Side-chain chemistry at the interface between a minibinder and RuvC

A surface that mixes hydrophobic and basic side chains poses a double problem: a binder must cover the nonpolar groups while leaving the charges either solvated or paired. Such was the largely helical site considered here, on the crossover junction endodeoxyribonuclease RuvC of Lawsonia intracellularis.

The target sequence was: MISVIGIDPGSRNTGWGIVHEVSGVLHLVCCGVIQPSCNGSFAERLAHIFQEISSIIMKYKPVEASVEQVFTAQNPLTALKLGQARGAAVVACANQGLLIKDYEATTIKKTLVGHGRATKEQVSFMVGRSLGVKPDWPIDTSDALATAICHLTIRRFENRTARVAKTL

The starting design, a 70-residue minibinder, was: SSLEKLARLMEKMRDRFFDAYYRFLMNSEGKDPEKLNKEIDKEFISLFKEFLPEFKKLQKEEKKKKKKKQ

Computed backbone of the complex, before any changes:
């Protein structure tokens, strides 16, 4: 059994979700969205993200973290702020001793839907199929769960290929 | 190089596995999760068998290159 926290970073909305894998079967443990106060400074918003992720890790005790990588194709200032929010989440995970892996959005989409240009609706639908539940969560939560599922699926493929590569 | 060819072959096999995984999940409504998981494992084994001859071919090419340097 392995427990993973998936994180979809954002300065206004940070999605998170915890998934257990038991013998290849995935189970949703819990998920949610962190929404720091708009009245606080940006530094206070980063501190809030750090504190909430830390509390979630202490409560649910995942051992690995899967975090969406920041993509820089758009506004540079927005990308910088997103990277800082991601940093707060990553530091919270590292401070608790989690093994951390990051994934590009296209990799997450390809893992869930079979191609890198999937819509948010397609990803959310496949998150539900992977976990055996009907999706009724906010989109930021869905993206965080997709990140966790991506990690577990890639981990499964890599573990199997490593065992076979020894015989080559 | 043969190492680049191996990396591309591994990436190709991984992409095939993800596509199969997606198709199994799309057809998964009402199915036992443990039975679905066994079918996914069976698909991985089938994919590995399909790709194994090319892995072995690239491995032999590397061995020949090492012996020619001696």
């Amino acid at each position: 059994m392995i427990s993973v926290i998936g994180i979809d970073p954002g300065s206004r909305n940070t999605g998170w979700g915890i998934v257990h894998e038991v013998s290849g079967v995935l189970h949703l443990v819990c998920c949610g969205v962190i929404q720091p106060s708009c009245n606080g400074s940006f530094a206070e918003r980063l501190a809030h993200i750090f504190q909430e992720i830390s509390s979630i890790i202490m409560k649910y005790k995942p051992v690995e973290a899967s975090v969406e990588q920041v993509f820089t194709a758009q506004n540079p200032l927005t990308a910088l702020k997103l990277g800082q929010a991601r940093g707060a989440a990553v530091v919270a995970c590292a401070n608790q001793g989690l093994l951390i892996k990051d994934y590009e959005a296209t990799t997450i989409k390809k893992t869930l839907v079979g191609h890198g240009r999937a819509t948010k609706e397609q990803v959310s639908f496949m998150v539900g199929r992977s976990l055996g539940v009907k999706p009724d969560w906010p989109i930021d939560t869905s993206d965080a769960l997709a990140t966790a599922i991506c990690h577990l699926t890639i981990r499964r493929f890599e573990n199997r290929t490593a065992r076979v590569a020894k015989t080559l | 190089s043969s190492l680049e060819k191996l990396a591309r072959l591994m990436e190709k096999m991984r992409d095939r596995f993800f596509d199969a995984y997606y198709r199994f999940l799309m057809n998964s409504e009402g199915k036992d999760p443990e039975k679905l998981n066994k079918e996914i494992d069976k698909e991985f084994i089938s994919l590995f068998k399909e790709f194994l001859p090319e892995f072995k071919k690239l491995q032999k090419e590397e061995k020949k290159k090492k012996k020619k340097k001696q």

The binder's first helix lay against target residues including M126, T153 and F157, its connecting loop met target R129, and its second helix ran past target R160, V164 and L168. Each variant was made from and compared with the best design so far, termed the reference. Nothing was measured in the laboratory; every structure and effect was a computational prediction.

The F17Y mutation seemed to do nothing to predicted binding. Either ring at this first-helix position rested on target F157. Binder F18 lost contact with target K110, and binder N37 lost a hydrogen bond to target R156, without apparent net cost. The starting design remained the reference.

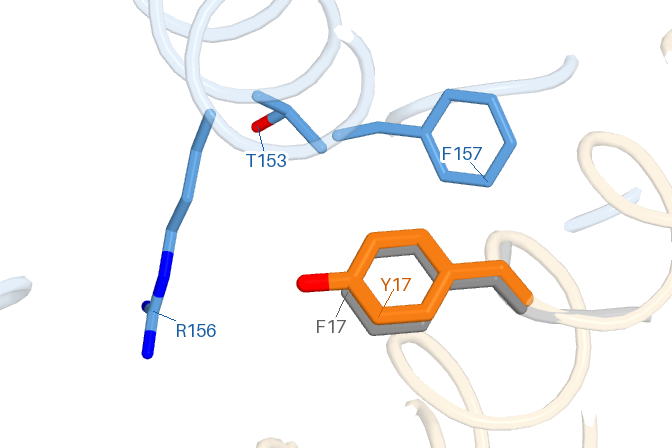
F17Y near target T153, R156 and F157, with the old side chain in gray, the new in orange and target residues in blue. Only one of the repeated predictions is pictured each time, with dashes for its possible hydrogen bonds; the text counts only contacts that most of the models share.

R14W was annotated as strongly reducing predicted affinity. In the first helix, the arginine had lain against target F157, whereas the tryptophan variant could not be placed reliably on the target. The bulky indole may not have fitted a space suited to a flexible chain.

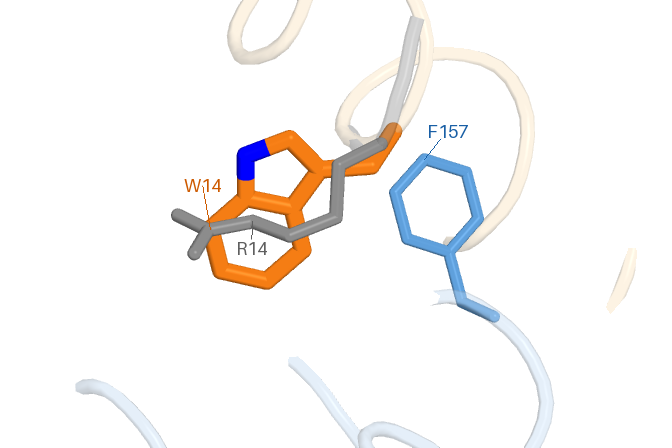
R14W, laid onto the earlier design's pose, beside target F157.

Against RuvC, the M13F variant was predicted to be a better binder than the reference. This first-helix position still met target F157, while binder F18 gained contact with that ring and binder F44 reached target V164. A rigid aromatic side chain plausibly consolidated the hydrophobic cluster, although binder N37 lost a hydrogen bond to target R156. M13F was carried forward.

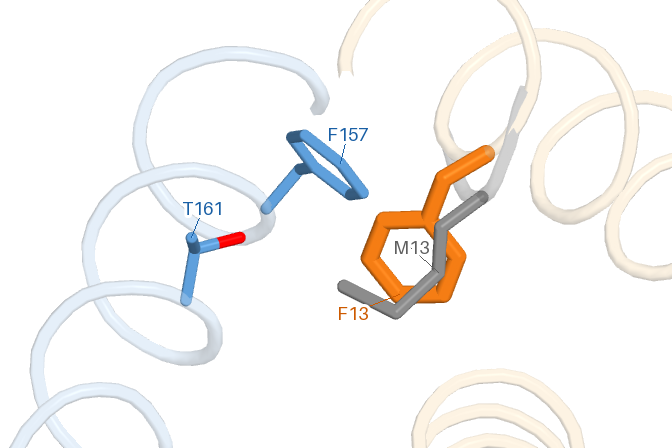
M13F with target F157 and T161.

Once E29M was introduced, the modelled binder became much weaker. The loop glutamate had formed a salt bridge with target R129, which methionine only grazed. A new hydrogen bond from binder S28 to that arginine apparently could not replace the charge pairing.

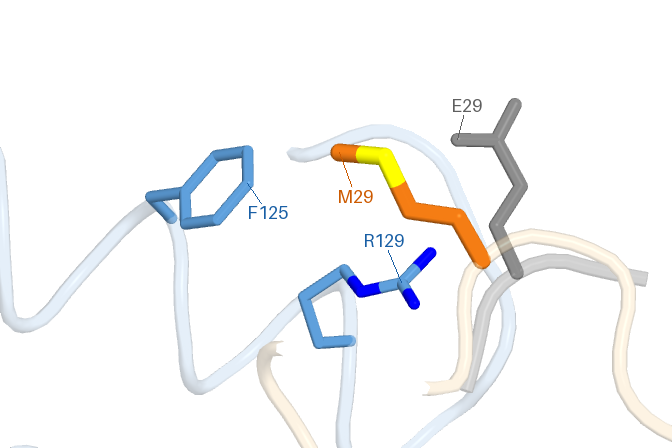
E29M with target F125 and R129.

For F48L, the computed call was far worse. The second-helix phenylalanine had spanned target V164 and L168; leucine reached only V164, and binder F44 lost its own contact with that valine. The smaller side chain probably left this hydrophobic stretch poorly covered.

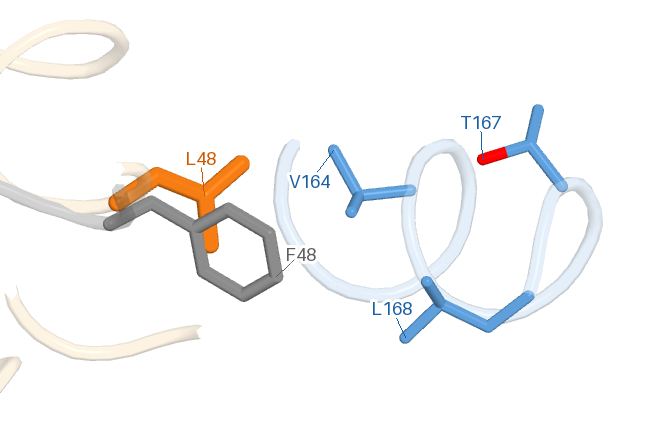
F48L with target V164, T167 and L168.

Y22K likely disfavored complex formation, according to the prediction. Lysine preserved the first-helix tyrosine's contacts with target V113 and M126 and added a hydrogen bond to the V113 backbone. A slender, charged chain was presumably a poorer cover for these nonpolar residues than a broad ring, even with the extra bond.

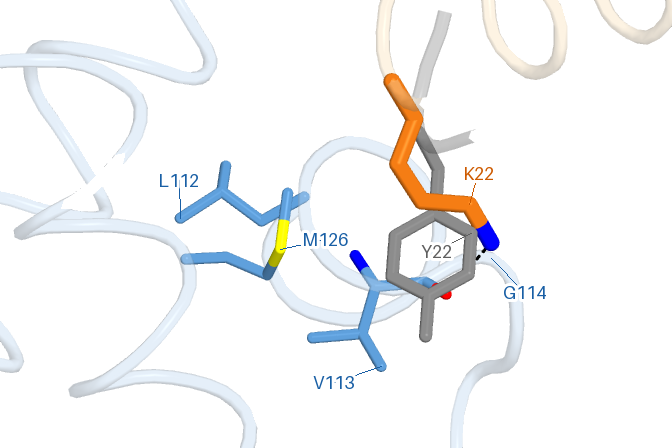
Y22K with target L112, V113, G114 and M126.

The Q59Y mutation appeared to leave predicted binding unchanged. Both glutamine and tyrosine merely brushed target L168 from the second helix, suggesting that the ring had little surface to bury. Glutamine was retained.

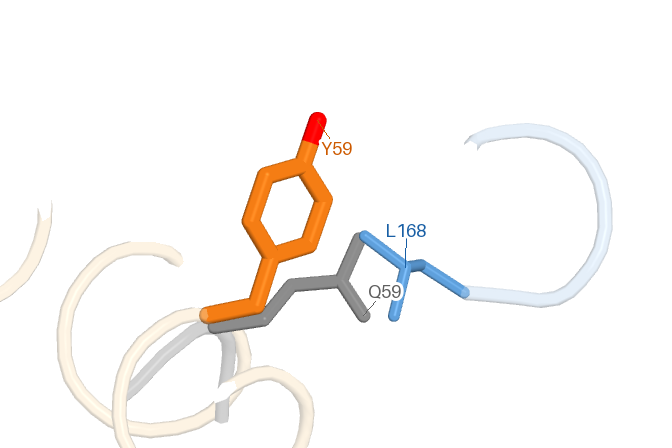
Q59Y beside target L168.

The computed annotation for F18Y was affinity-reducing. From the first helix, phenylalanine had nestled among target T111, T153, I154 and F157, and tyrosine kept all but I154. Binder R14 also came close to the like charge of target K110, and binder D41 lost its salt bridge to target R156. Accommodating the hydroxyl may have shifted the interface unfavorably.

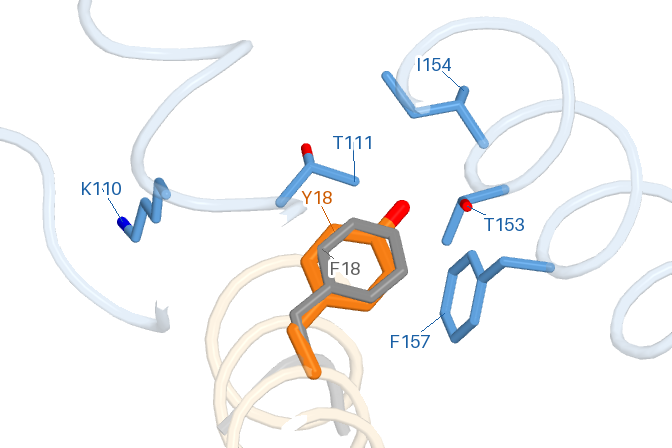
F18Y among target K110, T111, T153, I154 and F157.

The N37F variant was expected to bind the target about as well as the reference. In the second helix, asparagine had hydrogen-bonded to the backbone of target S23 and touched target G24; phenylalanine lay on target G24 and V25. Binder P33 lost contact with that valine, while binder D41 gained packing against target R160. These exchanges seemingly cancelled, and the mutation was not kept.

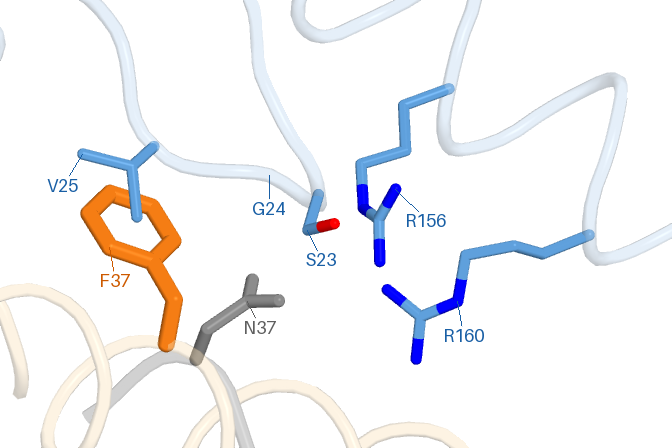
N37F with target S23, G24, V25, R156 and R160.

With M10F in place, predicted binding became neither tighter nor weaker. The first-helix ring met target F157 and T161, as methionine had, and binder F18 lost contact with target T111. Either hydrophobic side chain appeared adequate, and the reference stood.

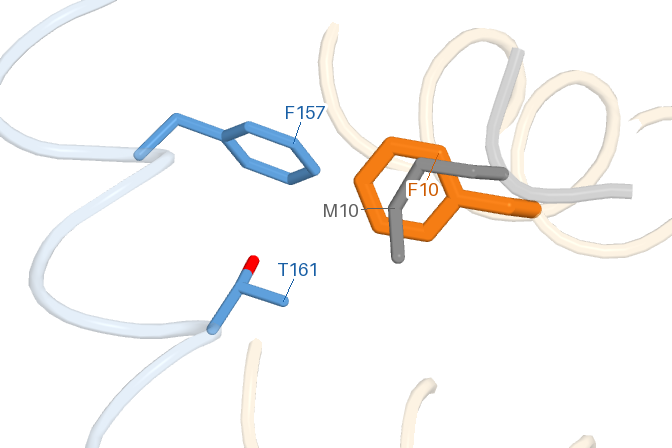
M10F with target F157 and T161.

L25I was called better in the prediction. The first-helix leucine had touched target M126 and made a backbone hydrogen bond to target R129. Isoleucine gave up that bond but packed across target M126, R129 and S130, so its branching nearer the backbone may have matched this patch more closely. Although binder F18 lost contact with target T111, L25I joined M13F in the reference.

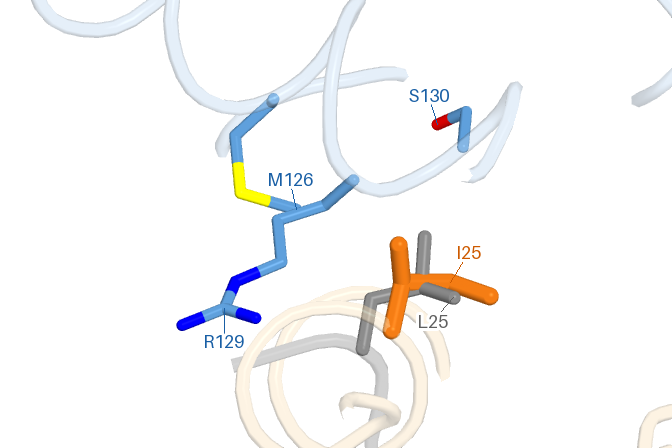
L25I with target M126, R129 and S130.

Y21H was predicted to favor complex formation. The first-helix tyrosine had rested on target T153, whereas histidine only skirted target T111 and T153, and binder F18 regained its T111 contact. The smaller ring may have relieved crowding, though the contacts alone did not explain the gain. Y21H was carried forward.

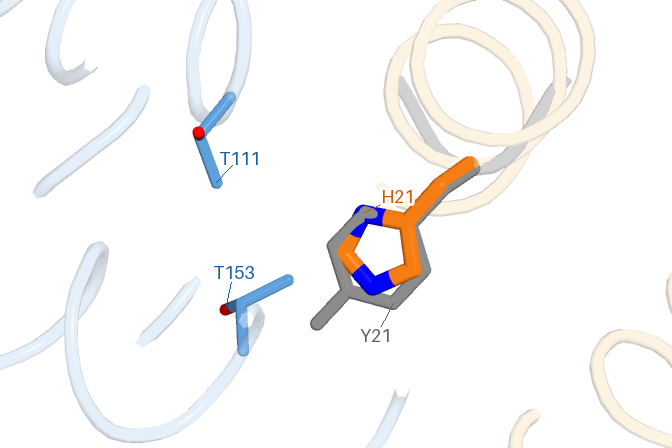
Y21H with target T111 and T153.

The R14K mutation seemed to make no difference to modelled binding and was not adopted. Lysine lay against target F157 as arginine had, while binder M26 lost contact with target M126. Taken with R14W, this suggested that the position suited a flexible, positively charged chain without requiring arginine itself.

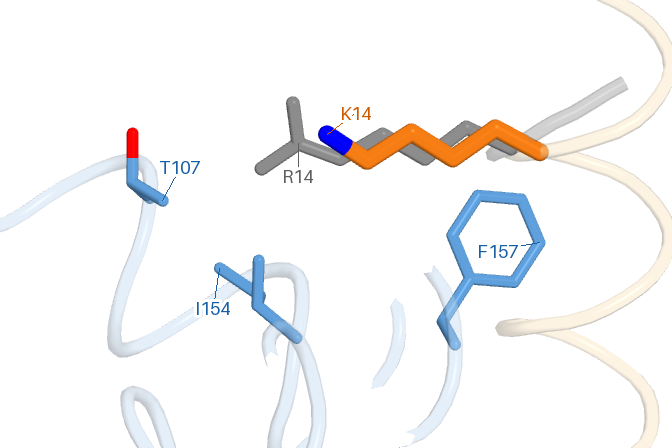
R14K with target T107, I154 and F157.

Q59R was annotated as neutral for predicted affinity. Glutamine by now rested on target L168, and arginine kept that contact while adding a hydrogen bond to its backbone. At the edge of the interface, such a bond probably offered little over one to water, and glutamine stayed.

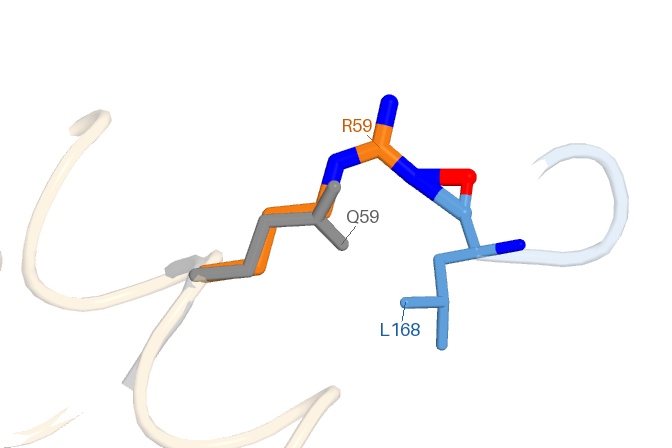
Q59R beside target L168.

Toward the target, the F48I variant was computed to be a worse binder than the reference. Like leucine, isoleucine kept target V164 but lost L168, and binder M10 and F44 both parted from target T161. Neither aliphatic replacement appeared to have the reach of phenylalanine.

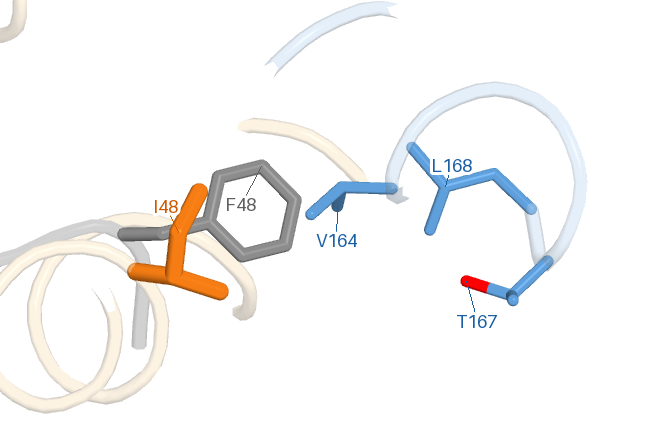
F48I with target V164, T167 and L168.

Once F18P was introduced, the design became a far weaker binder in the prediction. No reliable arrangement of the complex emerged. Proline removed the ring that had contacted target T111, T153, I154 and F157 and, lacking a backbone amide hydrogen, may also have distorted the first helix.

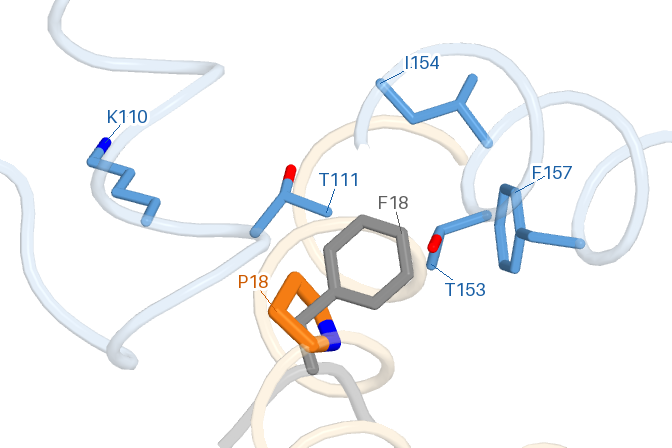
F18P with target K110, T111, T153, I154 and F157.

For D15E, the computed call was no difference. The first-helix aspartate, initially salt-bridged to target K110, now scarcely reached it, and glutamate found no steady target partner. Binder F48 also lost contact with target L168 without evident penalty, so that contact alone was unlikely to explain the results at position 48. The reference was unchanged.

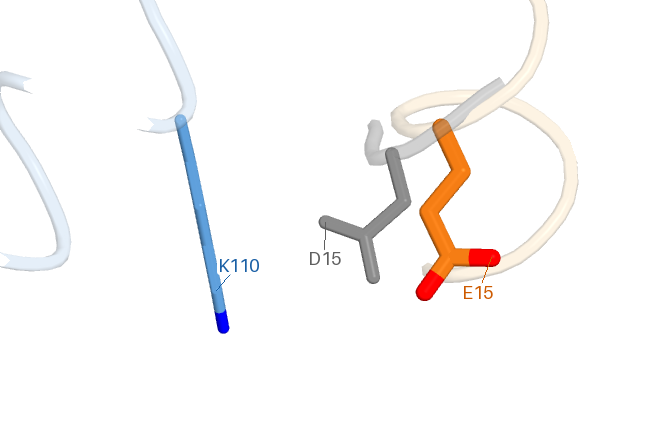
D15E beside target K110.

The best design overall combined M13F, L25I and Y21H. It was predicted to bind far better than the starting design, with a confidently modelled interface.

Its sequence was: SSLEKLARLMEKFRDRFFDAHYRFIMNSEGKDPEKLNKEIDKEFISLFKEFLPEFKKLQKEEKKKKKKKQ

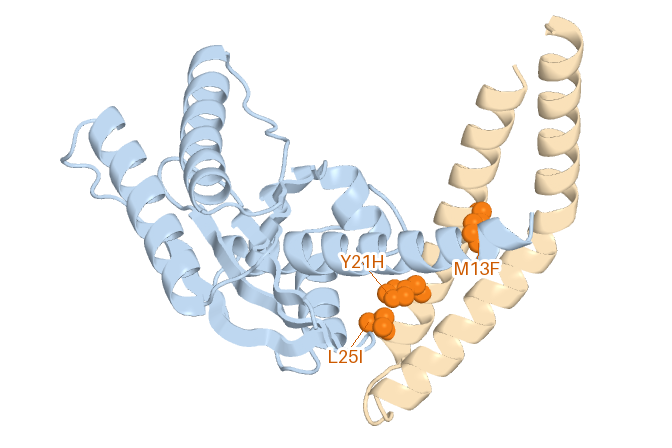
The whole final complex, with the target in pale blue, the binder in pale orange and the side chains changed by M13F, L25I and Y21H as orange spheres.

Taken together, the predictions favored a binder that gathered hydrophobic side chains around target F157, using F13, F17, F18 and F44. They preferred phenylalanine to tyrosine at binder position 18, and phenylalanine to smaller aliphatic residues at position 48, opposite target V164 and L168. Around target M126 they favored binder Y22 over lysine and I25 over leucine, and near target T153, binder H21 over the larger tyrosine. Binder E29 and D41 paired with target R129 and R160, respectively, and the acidic side chain at position 29 appeared especially important. Binder positions 10, 15, 17, 37 and 59 tolerated the replacements tried but gained nothing from them. The changes to avoid, as predicted, were a bulky ring in place of the flexible basic residue at binder position 14, a hydroxyl or proline at 18, lysine at 22, loss of the negative charge at 29, and a shorter side chain at 48.